# Reshaping a nanobody against a VapC ribonuclease

We begin with a nanobody of 115 residues, modelled with all three CDR loops and part of its framework against its target, a VapC toxin family PIN domain ribonuclease from Anaerolineae.

Here is the target: MAILVDSSFLYSLMDKSDSNGQLARDFVGTNREPFIVPGVTLFEVTHVLRHRIGQHAVTSFLRLILELQIPLEPILISDAAQALTIMEQYPDARLDFVDCCIMALSERLNVTQICTFDRRDFMIFRPSHCDYLELLP

And here is the starting nanobody: EVQLVESGGGLVQTGDSLRLSCAASGSDFEIIVMAWFRQAPGKQRELVARVITSGDTLYADFAKVRFTISRDTAKQTVYLQMSSLRPEDTAVYYCAVAEGNIQYWGQGTQVTVSS

Every structure and outcome we discuss comes from computation, and nothing has been measured at the bench. Numbering runs sequentially along each chain, without an antibody scheme.

The binder's I32, V33 and I52 gather around target I124, while its R50 hydrogen bonds to the backbone of target M123 and I124. Binder D56, T57 and L58 meet target R126, and the framework rests against target D131 and Y132. CDR3 lies along target D118, R119 and R120. At each step we compare a variant with the parent, meaning the best design so far.

## Step 1: I32V and R50E

Grafting I32V and R50E onto the parent greatly loosens its predicted grip on the target. In the parent, I32 in CDR1 touches target A93, R120 and I124, and R50 in CDR2 bonds to the target backbone. The variant cannot be placed reliably, so we have no new contacts to inspect. Glutamate cannot donate hydrogen bonds as arginine does, which is a plausible cause, though the shorter valine may contribute. We keep the starting design.

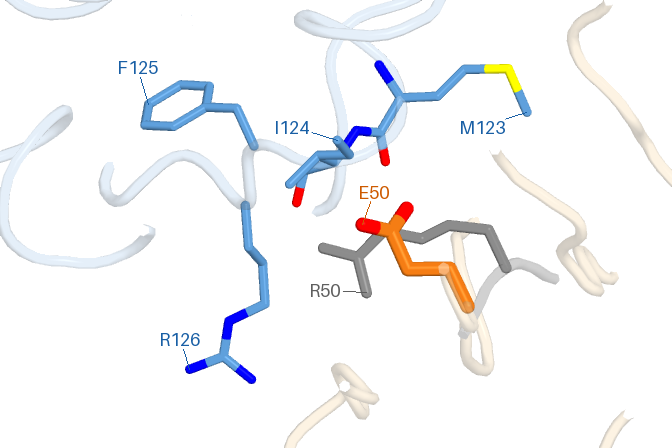
R50E beside target M123, I124, F125 and R126, with the old side chain in gray, the new one in orange and target residues in blue. Dashes in these pictures mark polar contacts in a single prediction; some don't hold up in repeat predictions, and the text doesn't count them.

## Step 2: I52L and Q103E

Computationally, the binder carrying I52L and Q103E binds better than the parent. In CDR2, leucine keeps isoleucine's contacts with target Y90 and I124. In CDR3, Q103 simply rests against target R119, whereas glutamate also hydrogen bonds to the backbone of R119 and R120. An acid seems well suited here, accepting bonds from backbone amides in a positively charged neighborhood.

Elsewhere, binder F37 gains contact with target M123 and binder G100 bonds to target R120, while binder I32 and R50 lose some packing. We cannot divide the credit, and both substitutions go forward.

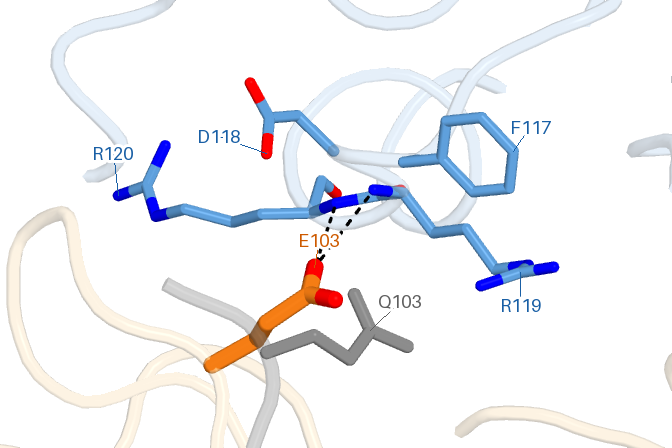
Q103E near target F117, D118, R119 and R120, with the old binder laid onto the new pose.

## Step 3: L52I and I102P

If we introduce L52I and I102P, the predicted verdict is weaker binding. Position 52 still touches target Y90 and I124, and CDR3 position 102 has no lasting contact before or after. The neighbors tell us more: binder G100 and E103 lose their hydrogen bonds to the target. Proline restricts the backbone and may bend the loop out of register. A few gains, including a salt bridge from binder E99 to target R120, apparently fail to compensate. The parent stays.

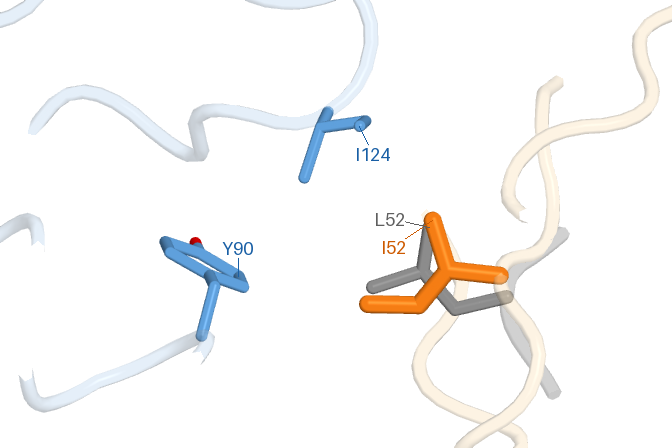
L52I beside target Y90 and I124.

## Step 4: R50Q and L52A

With R50Q and L52A, predicted affinity falls far below the parent's, and no dependable pose emerges. Both sit in CDR2. Glutamine may be too short to reach the backbone of target M123 and I124 as arginine does, and alanine removes most of the side chain that covers target Y90 and I124. Either loss could matter, and we take neither substitution forward.

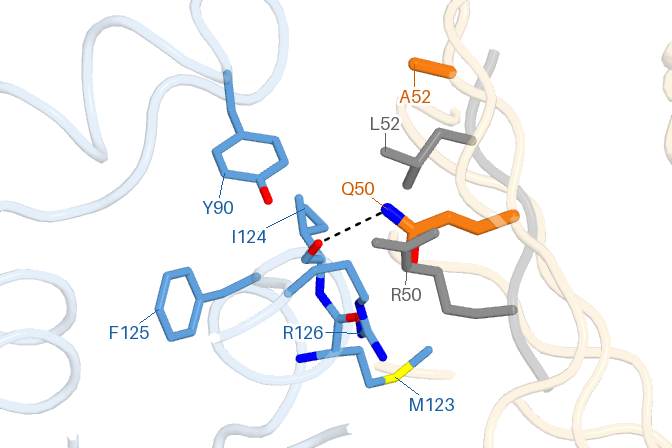
R50Q and L52A with target Y90, M123, I124, F125 and R126.

## Step 5: F29S and L58M

The binder bearing F29S and L58M is predicted to engage the target more tightly than the parent does. In this parent, L58 in CDR2 touches target R126; methionine reaches both R126 and Y132. Its flexible, sulfur-containing chain may fit well against the aromatic ring. Position 29 in CDR1 makes no steady contact as either residue, so contacts cannot tell us what serine contributes. The pair becomes part of our new parent.

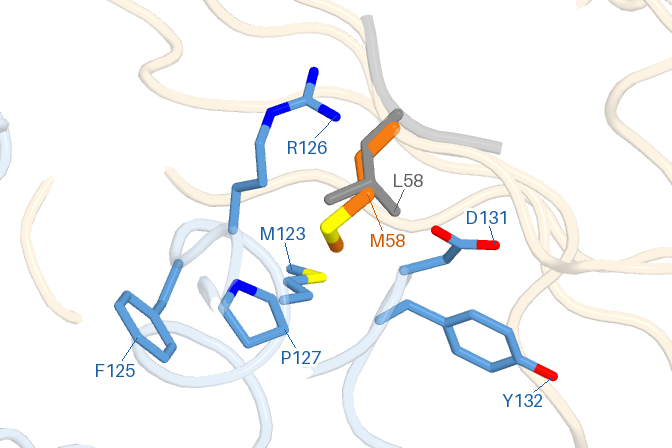
L58M among target M123, F125, R126, P127, D131 and Y132.

## Step 6: M58L, N101S and E103R

Putting M58L, N101S and E103R into the parent sharply loosens its modelled grip, leaving no trustworthy pose. In the parent, M58 lies against target R126 and Y132, N101 in CDR3 only grazes target R94 and R120, and E103 bonds to the backbone of target R119 and R120. Arginine at 103 would bring positive charge toward those two arginines. Repulsion is a reasonable suspicion, although three things change at once. We keep the parent.

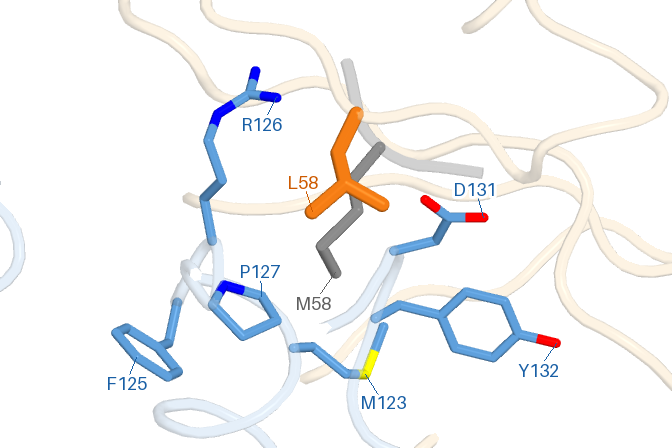
M58L with the target surface around R126 and Y132.

## Step 7: A98G and E99D

In the computation, the binder carrying A98G and E99D compares very unfavorably with the parent, and its placement is uncertain. Within CDR3, glycine removes the methyl group that touches target R120, and aspartate shortens a side chain with no steady contact in this parent. Those modest contacts hardly explain so large a loss; a change in loop shape might. We set this pair aside.

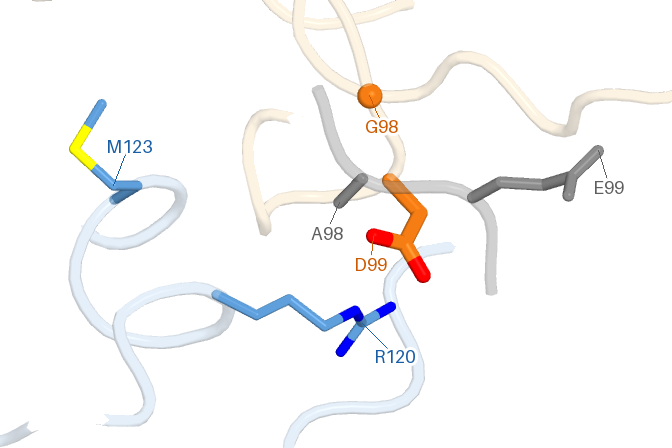
A98G and E99D near target R120 and M123.

## Step 8: A35L and L52M

Introduce A35L and L52M, and the forecast is severely impaired binding, with no reliable pose. A35, at the end of CDR1, only brushes target M123, while L52 fits against target Y90 and I124. Both replacements are hydrophobic, so shape may be the trouble: leucine could crowd a space sized for alanine, and methionine could disturb the packing beside it. The parent is unchanged.

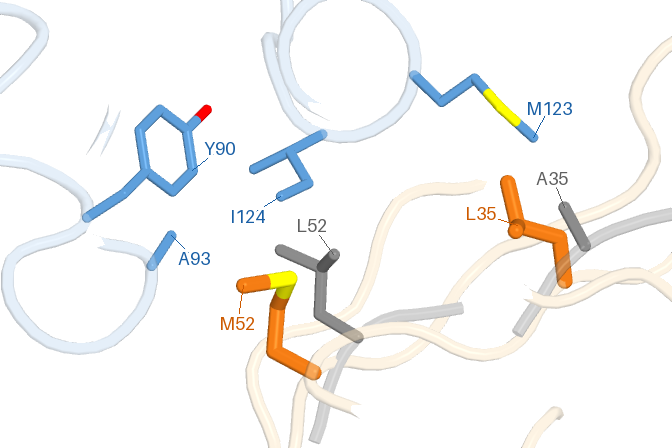
L52M and A35L with target Y90, A93, M123 and I124.

## Step 9: D56E and A98W

For D56E and A98W, computed affinity is diminished against the parent, and the nanobody adopts a different pose. In CDR2, position 56 trades its salt bridge with target R126 for a glancing contact with target P34. Position 98 leaves target R120, and the tryptophan hydrogen bonds to target S60 and lies against R63, L64 and L68. Perhaps the large ring does not fit the original interface. Neither substitution is kept.

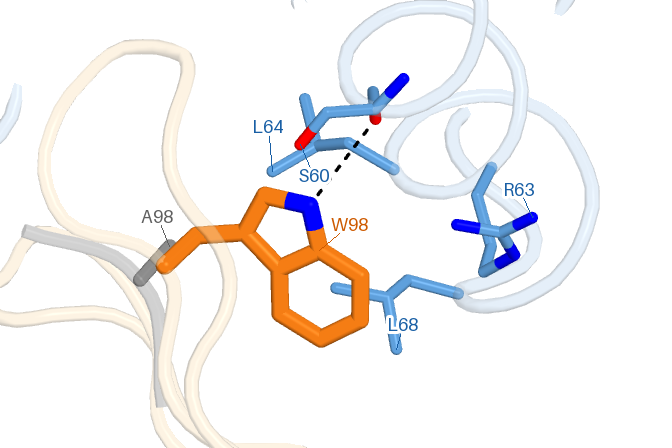
A98W with target S60, R63, L64 and L68, the old binder laid onto the new pose.

## Step 10: R50I and M58F

The binder bearing R50I and M58F is expected to hold the target far less tightly than the parent does, and it finds no convincing pose. Isoleucine's side chain cannot replace arginine's hydrogen bonds to the backbone of target M123 and I124. Phenylalanine puts a rigid ring where methionine meets target R126 and Y132. Both are plausible causes, and we stay with the parent.

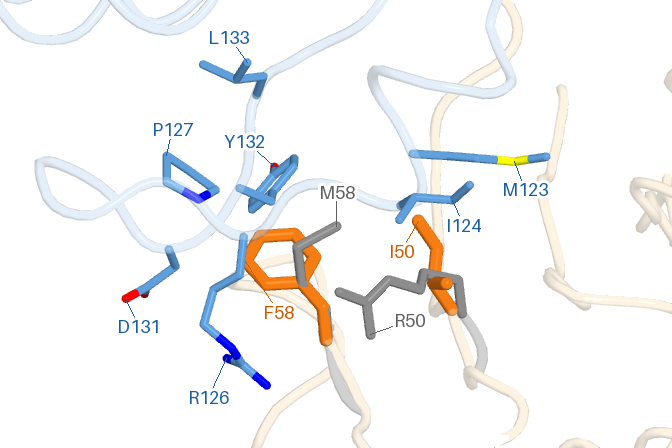
R50I and M58F near target M123, I124, R126 and Y132, with the variant laid onto the earlier design's pose.

## Step 11: M58Y and E103Q

Grafting M58Y and E103Q onto the parent greatly weakens its predicted grip, and we cannot trust the resulting pose. Tyrosine may be too bulky for methionine's place against target R126 and Y132. Glutamine can still hydrogen bond, but gives up the negative charge beside target R119 and R120. We carry neither forward.

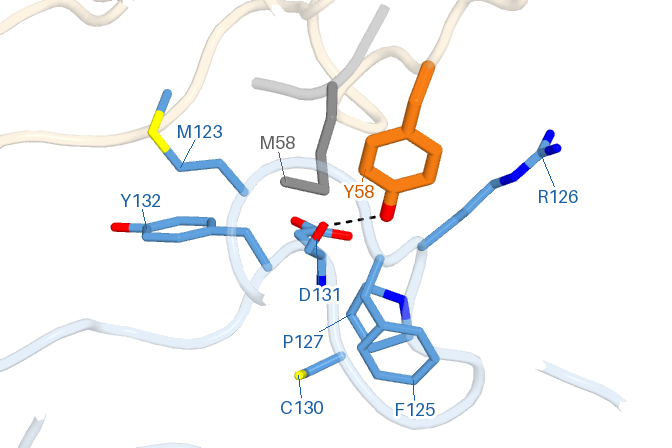
M58Y among target M123, F125, R126, P127, C130, D131 and Y132.

## Step 12: M58L and E103Q

Computationally, the binder carrying M58L and E103Q binds less well than the parent, which we keep. Leucine still touches target R126 and Y132. Glutamine retains the bonds to the backbone of target R119 and R120, adds one to F117 and touches D118. These contacts do not explain the loss, though charge or finer packing might.

Notice that this variant differs from the previous one only at position 58. With glutamine at 103, then, the predictions tolerate leucine better than tyrosine.

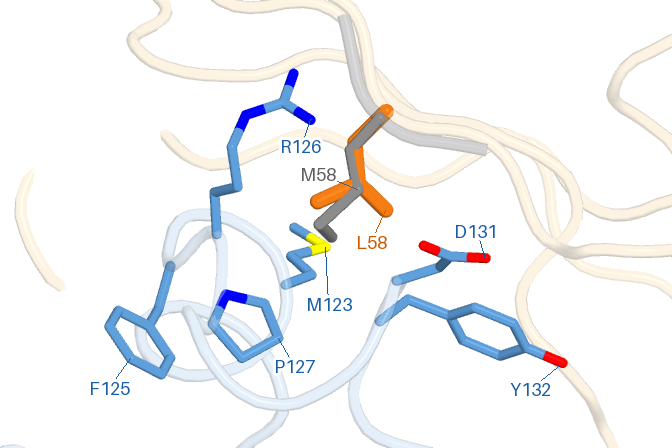
M58L beside target R126, Y132 and their neighbors.

## Step 13: A98R and N101D

If A98R and N101D go in, the predicted verdict is a large impairment. Yet the new contacts look attractive. Where alanine touches target R120, arginine also reaches I124, bonds to the backbone of A93 and forms a salt bridge with D121. Binder position 101, previously only grazing the target, gains a salt bridge with target R94 and a backbone hydrogen bond to R120.

The cost may lie elsewhere. Binder F37 and R50 lose their packing against target M123, binder G100 loses its bond to target R120, and binder E103 comes near the like charge of target D118. The parent stands.

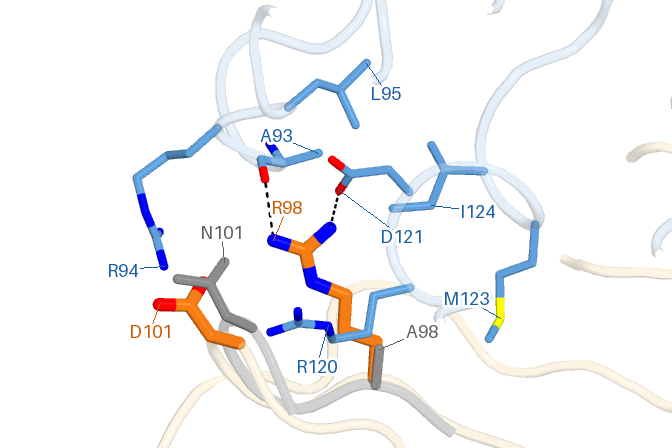
A98R and N101D with target A93, R94, R120, D121, M123 and I124.

## Step 14: M58L and E103R

With M58L and E103R, modelled affinity drops far below the parent's, and no clear pose remains. Compare step 12, which differs only in having glutamine at 103 and suffers less. That isolates arginine as the added harm, probably because it repels target R119 and R120 and cannot accept their backbone hydrogen bonds. It also shows that a loss like step 6's does not require N101S. We retain the parent.

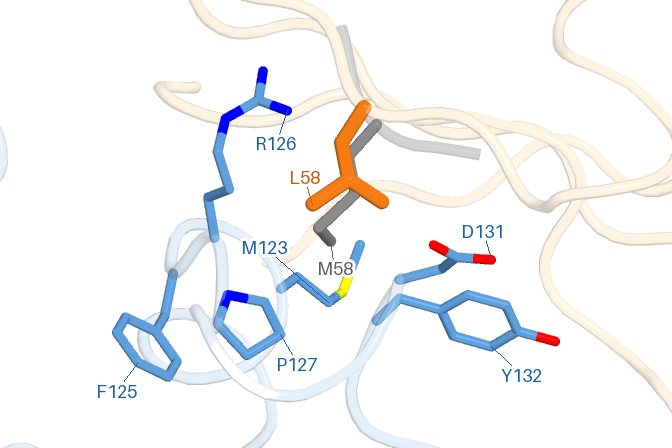
M58L near target M123, F125, R126, P127, D131 and Y132.

## Step 15: A35Y, L52F and D56E

The binder bearing A35Y, L52F and D56E is predicted to engage far less tightly than the parent does, without settling into a credible pose. All three side chains grow. The rings may crowd target M123, Y90 and I124, where alanine and leucine sit in the parent, and the longer acid may misplace the salt bridge to target R126. We cannot separate these effects, and we keep none of the three.

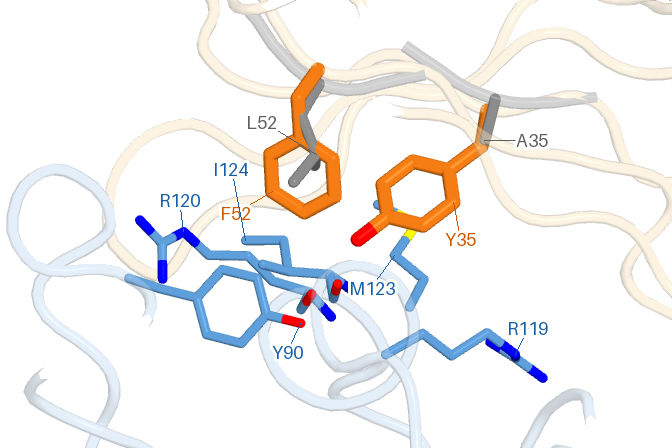
L52F and A35Y near target Y90, R119, R120, M123 and I124, with the variant laid onto the earlier design's pose.

## Step 16: I32Y, A98G and I102R

Grafting I32Y, A98G and I102R onto the parent improves its predicted grip. In CDR1, isoleucine touches only target A93, whereas tyrosine spreads across D92, A93 and I124. In CDR3, glycine reduces alanine's contact with target R120 to a graze, and position 102, previously without a steady partner, now brushes the same residue. Binder Q44 also gains contact with target L136, and binder E103 with target D118.

The broad tyrosine is a tempting explanation, but no variant isolates it. Recall that A98G also appears in step 7, so its effect may depend on its companions, or E99D may account for that loss. All three substitutions are kept.

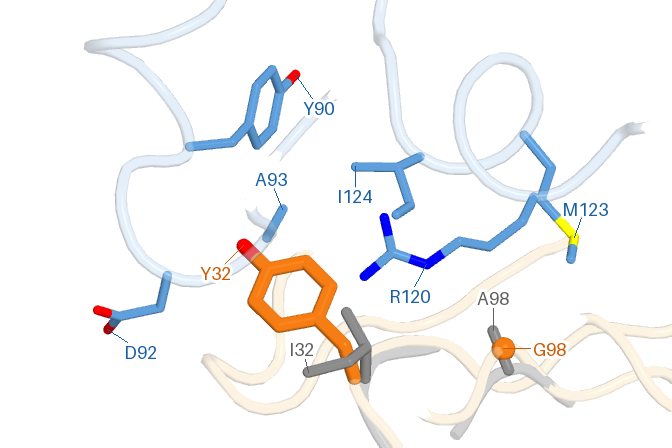
I32Y and A98G with target Y90, D92, A93, R120, M123 and I124.

## The resulting design

This variant is our best overall, predicted to bind far better than the start. It carries F29S, I32Y, I52L, L58M, A98G, I102R and Q103E.

Here is its sequence: EVQLVESGGGLVQTGDSLRLSCAASGSDSEIYVMAWFRQAPGKQRELVARVLTSGDTMYADFAKVRFTISRDTAKQTVYLQMSSLRPEDTAVYYCAVGEGNREYWGQGTQVTVSS

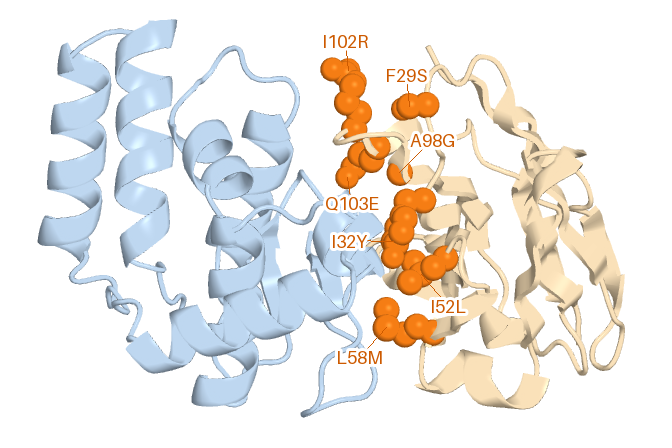
The whole final complex, with the target in pale blue, the binder in pale orange and side chains that differ from the start as orange spheres.

## What this target wants from a binder

The predictions favor closely fitted hydrophobic cover over target Y90, A93, M123 and I124, supplied by binder Y32, V33, F37 and L52. They favor arginine at binder position 50, bonding to the target backbone; every variant replacing it fares far worse, though each carries another substitution too. Around target R126 and Y132, they favor a short acid at binder position 56 and flexible methionine at 58. Beside target R119 and R120, they favor glutamate at binder position 103, in a CDR3 that keeps position 98 small and lets G100 make its backbone bond.

The clearest things to avoid are arginine at binder position 103 and tyrosine at 58. With less certainty, because the substitutions come in groups, the predictions also disfavor bulk at 35 or 98, departures from leucine at 52, and proline at 102.